Scientist: We start with an 83-residue minibinder against an acyl-CoA thioester hydrolase from Pseudomonadota.

Target: MDEPLSLDSFPARVREKLRYCDTDRQGHVNNAVFSEMLEAGRVALFYDSAAPVADEGCAFALVRLELDLMAELFWPGHVDVGTGIVEIGRSSMTLVQLVCKEDGMPVAKARTVIVQLNQAARRSQPFSDAARAALSRHALPRQTQG

Starting binder: GELEVSVYRKGDNVIVTLQKGKNKNSFTALLDKQIAQRVLLSKDLIYYASIEYDEDDKDKVKVIVADEKGNYKAFDLRIKEER

How does it sit?

Colleague: All structures and effects here are computed, not measured. Binder Q34 pairs its backbone with target I88, while binder Q37 and R38 meet the target loop at R142 and P141. Binder Y48, I64, A66 and Y72 cover the target's helical stretch from D129 to R137. Salt bridges join binder K62 to target D129, E52 to target R90 and R132, and E55 to target R90.

Scientist: We compare each candidate with the parent, the best design so far. What does Y72A do?

Colleague: Computed binding goes down sharply. The tyrosine, on strand 7, lies against target D129, A130 and A133. Alanine probably cannot cover that patch, and no reliable pose emerges.

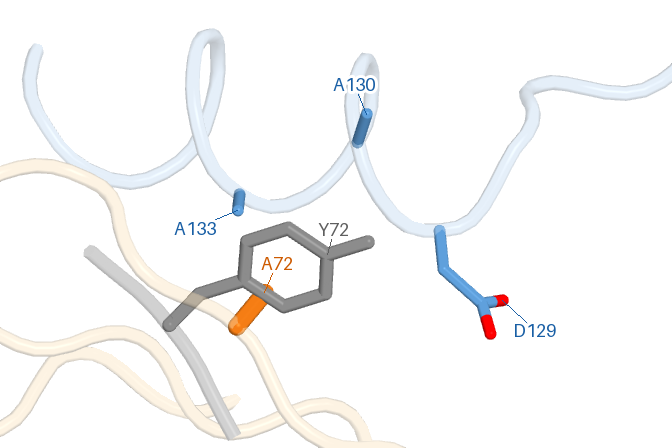
Y72A beside target D129, A130 and A133, with the old side chain gray, the new one orange and the target blue. Dashes in these pictures mark polar contacts in a single prediction; the text goes by what most predictions agree on, which may be fewer bonds.

Scientist: And N25S+R38Q+K62E?

Colleague: It is predicted to be deleterious. In the parent, N25 has no stable partner, R38 touches target P141, and K62 pairs with target D129. Glutamate might repel D129, but the pose is uncertain and the three effects cannot be separated.

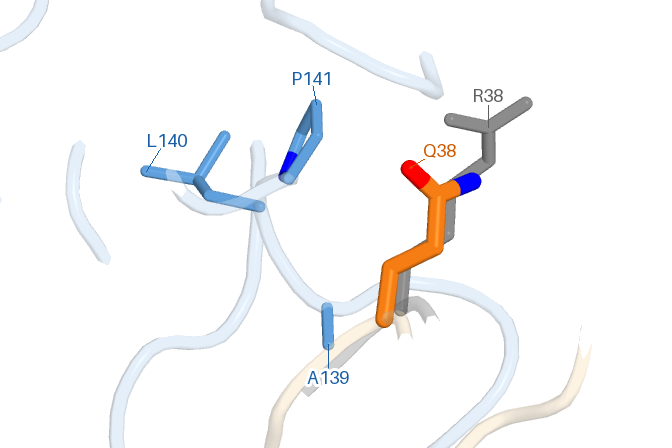
R38Q near target A139, L140 and P141.

Scientist: What about Y48L?

Colleague: It is expected to be a much weaker binder. Y48, on strand 5, rests against target S136 and R137. The candidate has no dependable pose, suggesting that hydrophobicity alone cannot replace the broad ring.

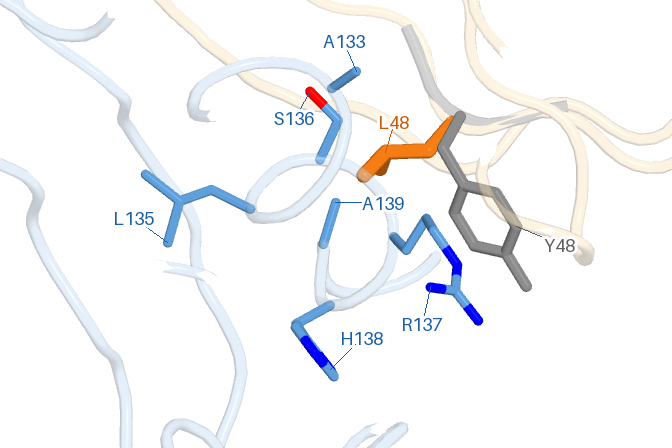
Y48L laid onto the parent's pose, near target A133, S136 and R137.

Scientist: How does I64V fare?

Colleague: It is predicted to be neutral, so the parent stays. One carbon shorter, this strand 6 side chain keeps target D129 and A133 but loses R132, a contact that seems dispensable here.

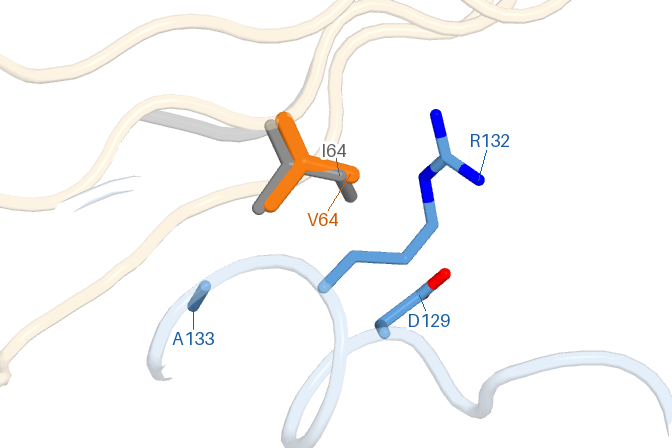
I64V with target D129, R132 and A133.

Scientist: What happens with Y48A+A49I?

Colleague: The candidate is less likely to bind, by the model. It removes the ring over target S136 and R137 and enlarges a neighbour that only grazes S136. Losing the ring is a plausible cause, though the pose is unresolved and neither mutation is isolated.

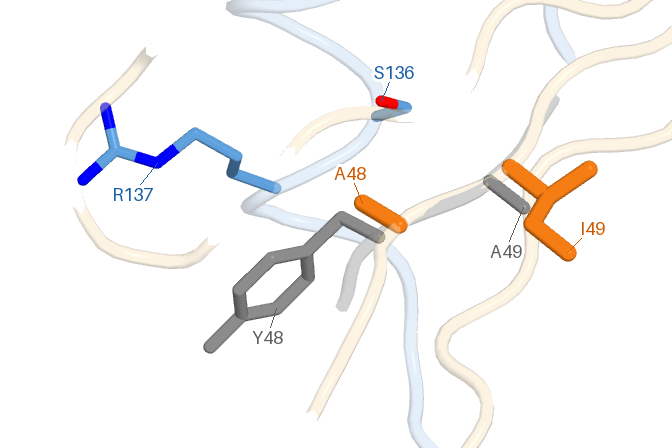
Y48A+A49I beside target S136 and R137.

Scientist: And Y48W+E52Y+E55K?

Colleague: Computed binding is about unchanged, and the parent stays. Tryptophan still covers target S136 and R137. Binder Y52 and K55 touch target R132 and R90 respectively, without the old salt bridges. Binder A36 gains target S136, while R38 loses target P141. Perhaps another aromatic serves at 48 and those bridges matter little, although effects could cancel.

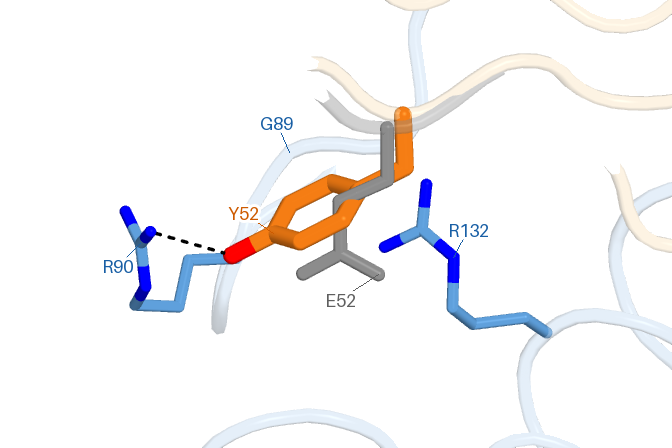
E52Y near target G89, R90 and R132.

Scientist: What does I35P+A36V+K62Q do?

Colleague: It is predicted to be strongly deleterious, with no trustworthy pose. In the parent, loop residue I35 skims target V86 to I88, and A36 sits against I88. Proline could distort the backbone, valine could crowd the target strand, and glutamine lacks the charge to bridge target D129. Any of these might contribute.

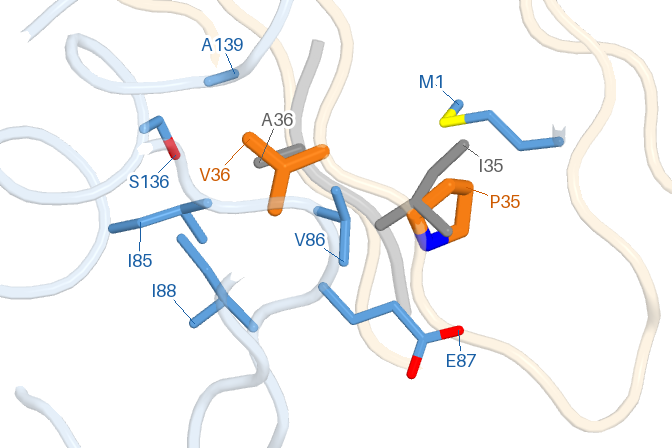
I35P+A36V alongside target V86, E87 and I88.

Scientist: How about E55Q+I64H?

Colleague: Computed binding goes down steeply, and the placement becomes uncertain. Glutamine removes the charge paired with target R90, while histidine puts a polar ring where isoleucine meets target D129, R132 and A133. The ring may fit poorly, but its effect is not isolated.

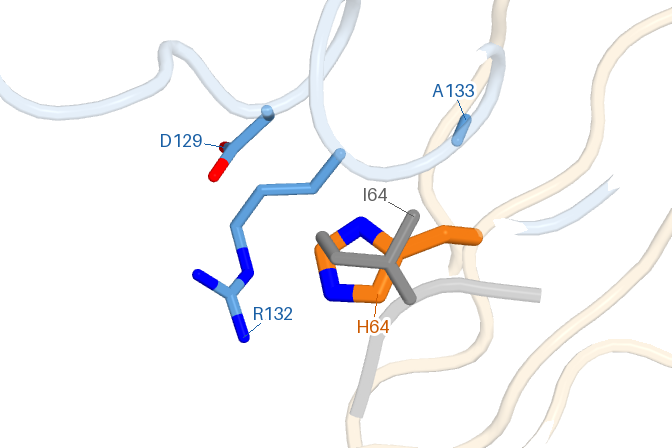
I64H with target D129, R132 and A133.

Scientist: And A29N+Q37A?

Colleague: It is expected to be a much stronger binder and becomes the parent. Position 29, on strand 3, has no steady contact either way. On strand 4, alanine loses glutamine's hydrogen bond to target R142 but still touches it. Binder S26 gains a backbone hydrogen bond with target T144, and binder N25 and K33 gain contacts with target Q143 and E87. A smaller residue at 37 may let the target's tail settle closer, though A29N could contribute.

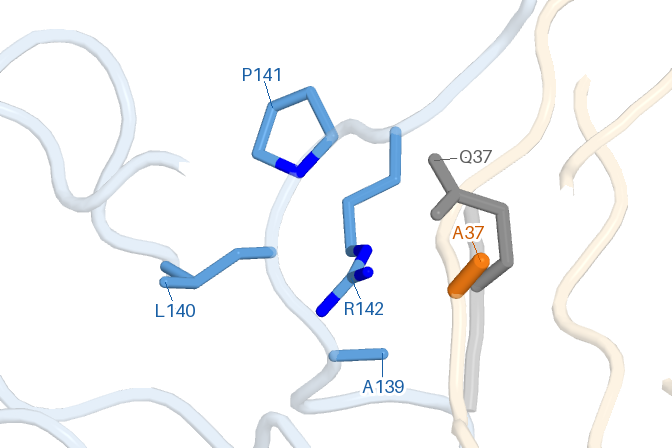
Q37A beside target L140, P141 and R142.

Scientist: What does E52V do on that parent?

Colleague: It is predicted to be neutral and is not kept. On strand 5, valine still touches target R132. It loses that salt bridge but also removes a negative charge near target D129, so the changes may balance.

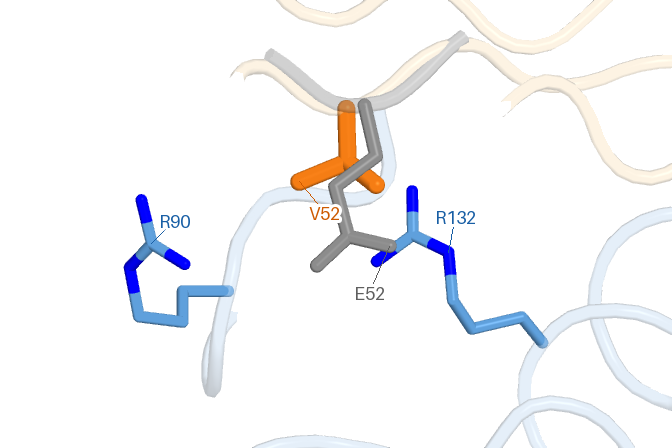
E52V near target R90 and R132.

Scientist: What about K33H+I35K+R38V?

Colleague: By the model, it is far less likely to bind, and its pose is unreliable. In the parent, K33 forms a salt bridge with target E87, I35 touches target R142, and R38 rests on target P141 while pairing its backbone with L140 and R142. Histidine may weaken the bridge, lysine may repel R142, and valine may disturb the pairing.

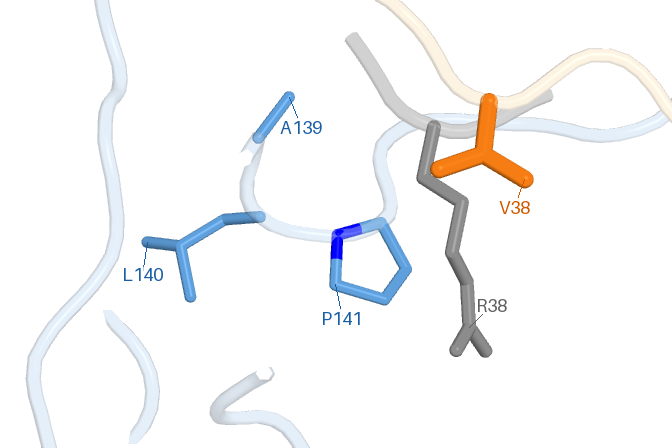
R38V near target A139, L140 and P141.

Scientist: And L30P?

Colleague: Computed binding goes up, making this the parent. The strand 3 leucine only brushes target M1, and proline has no steady contact, so the contacts do not explain the gain.

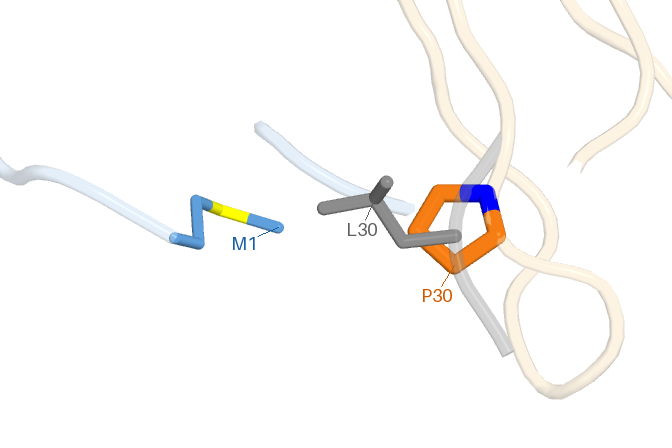
L30P with target M1.

Scientist: How does A37M+L40H+S50V fare?

Colleague: It is expected to be a weaker binder. Methionine keeps target R142, histidine loses a faint contact with target Q143, and valine settles against target I88. Among other shifts, binder E52 nears the like-charged target D129, and binder R38 loses its backbone bonds to target L140 and R142. Bulk at 37 might displace that loop, though the mutations are not separated.

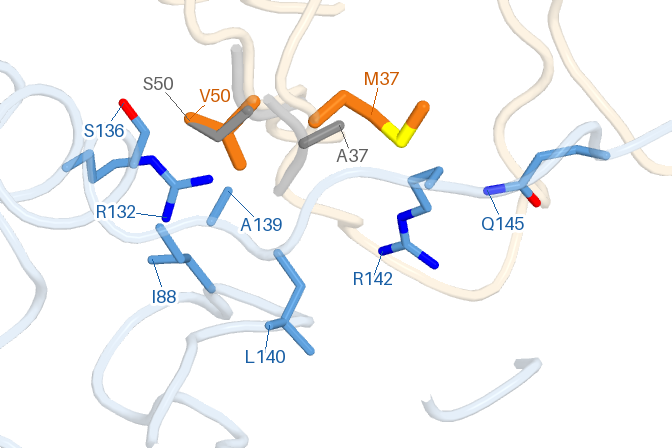
A37M+S50V with target I88, R132, L140 and R142.

Scientist: What happens with Q34N+I35V+I51L?

Colleague: Computed binding holds about level, so the parent stays. Asparagine keeps the backbone bond to target I88 and adds contact with G89, while valine loosens against target R142. Position 51 remains peripheral, and binder I64 gains target R132. These conservative swaps seem to trade small contacts.

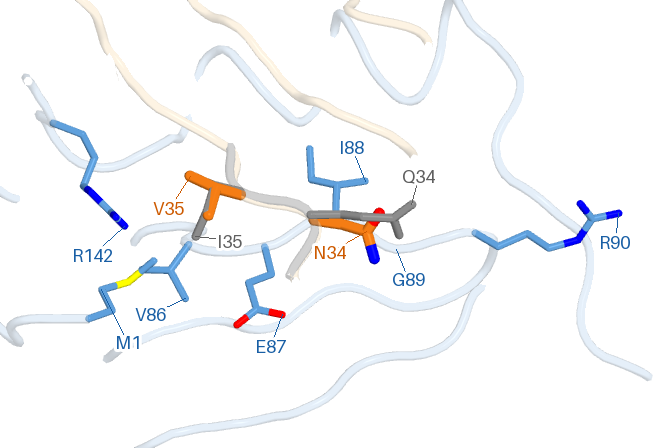
Q34N+I35V near target E87, I88, G89 and R142.

Scientist: And S26T+Y72R?

Colleague: The pair is predicted to be highly deleterious, leaving no credible pose. Threonine adds a branch where the binder backbone pairs with target T144. Arginine replaces the ring over target D129, A130 and A133. Losing that ring would fit the Y72A result, but S26T may also matter.

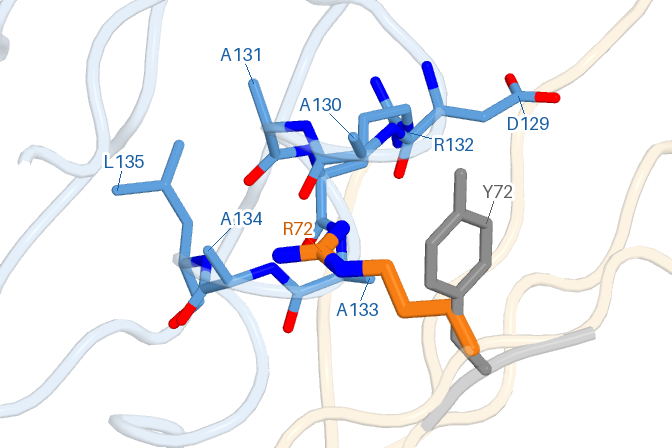
Y72R laid onto the parent's pose, near target D129, A130 and A133.

Scientist: What about I35V+E52V+I64V?

Colleague: It is predicted to be beneficial and becomes the parent. V35 keeps target R142. V52 loses its salt bridge but touches target G89 and R132, and V64 trades target D129 for R132 while keeping A133. Binder Q34 gains a backbone hydrogen bond to target E87 and contact with G89, and binder A36 reaches E87. Binder E55 loses its bridge to target R90. Each mutation appears earlier in a neutral candidate, so the gain may depend on their combination or on this parent.

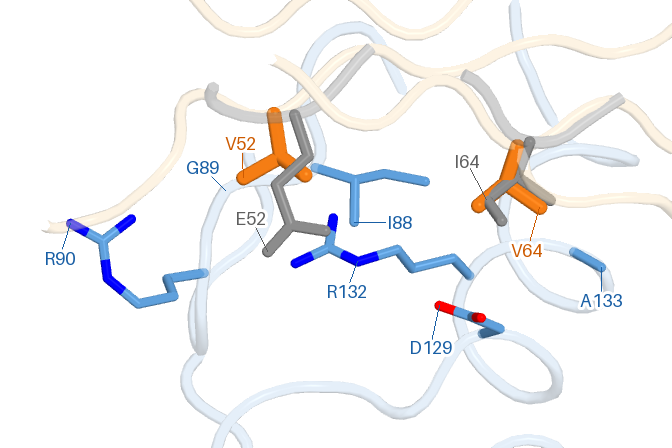
E52V+I64V with target G89, D129, R132 and A133.

Scientist: Which design is best overall?

Colleague: The one carrying A29N+L30P+I35V+Q37A+E52V+I64V. It has a confidently modelled interface and is expected to be a much stronger binder than the start.

Final binder: GELEVSVYRKGDNVIVTLQKGKNKNSFTNPLDKQVAARVLLSKDLIYYASIVYDEDDKDKVKVVVADEKGNYKAFDLRIKEER

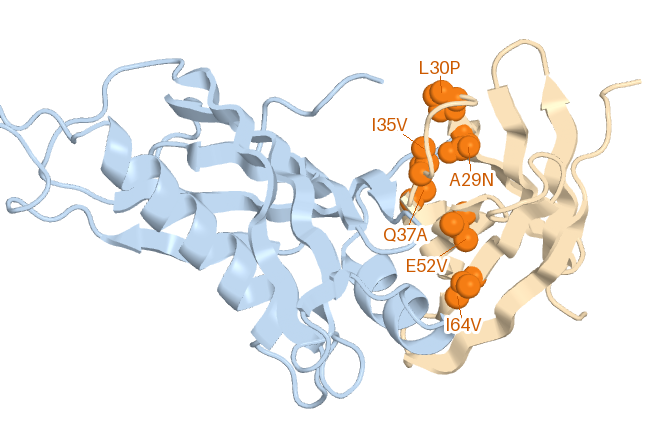
The final complex, with the target pale blue, the binder pale orange and the side chains that differ from the start as orange spheres.

Scientist: So what does this target want from a binder?

Colleague: The predictions favor aromatic cover on its helix: tyrosine at binder 72, and tyrosine or possibly tryptophan at 48. Compact hydrophobic residues suit binder 52 and 64, with valines favored in combination with V35. Keep binder K62 and K33 opposite target D129 and E87, although neither is tested alone. The salt bridges from binder 52 and 55 appear expendable.

They also favor backbone pairing: binder 34 and 36 with target I88 and V86, and binder 38 and 26 with the target tail from L140 to T144. A small residue at binder 37 seems to help the tail fit. Avoid removing either ring, and be wary of bulk at 37, histidine at 64, an acid at 62, and proline or lysine at 35, though those four cautions rest on combined mutations.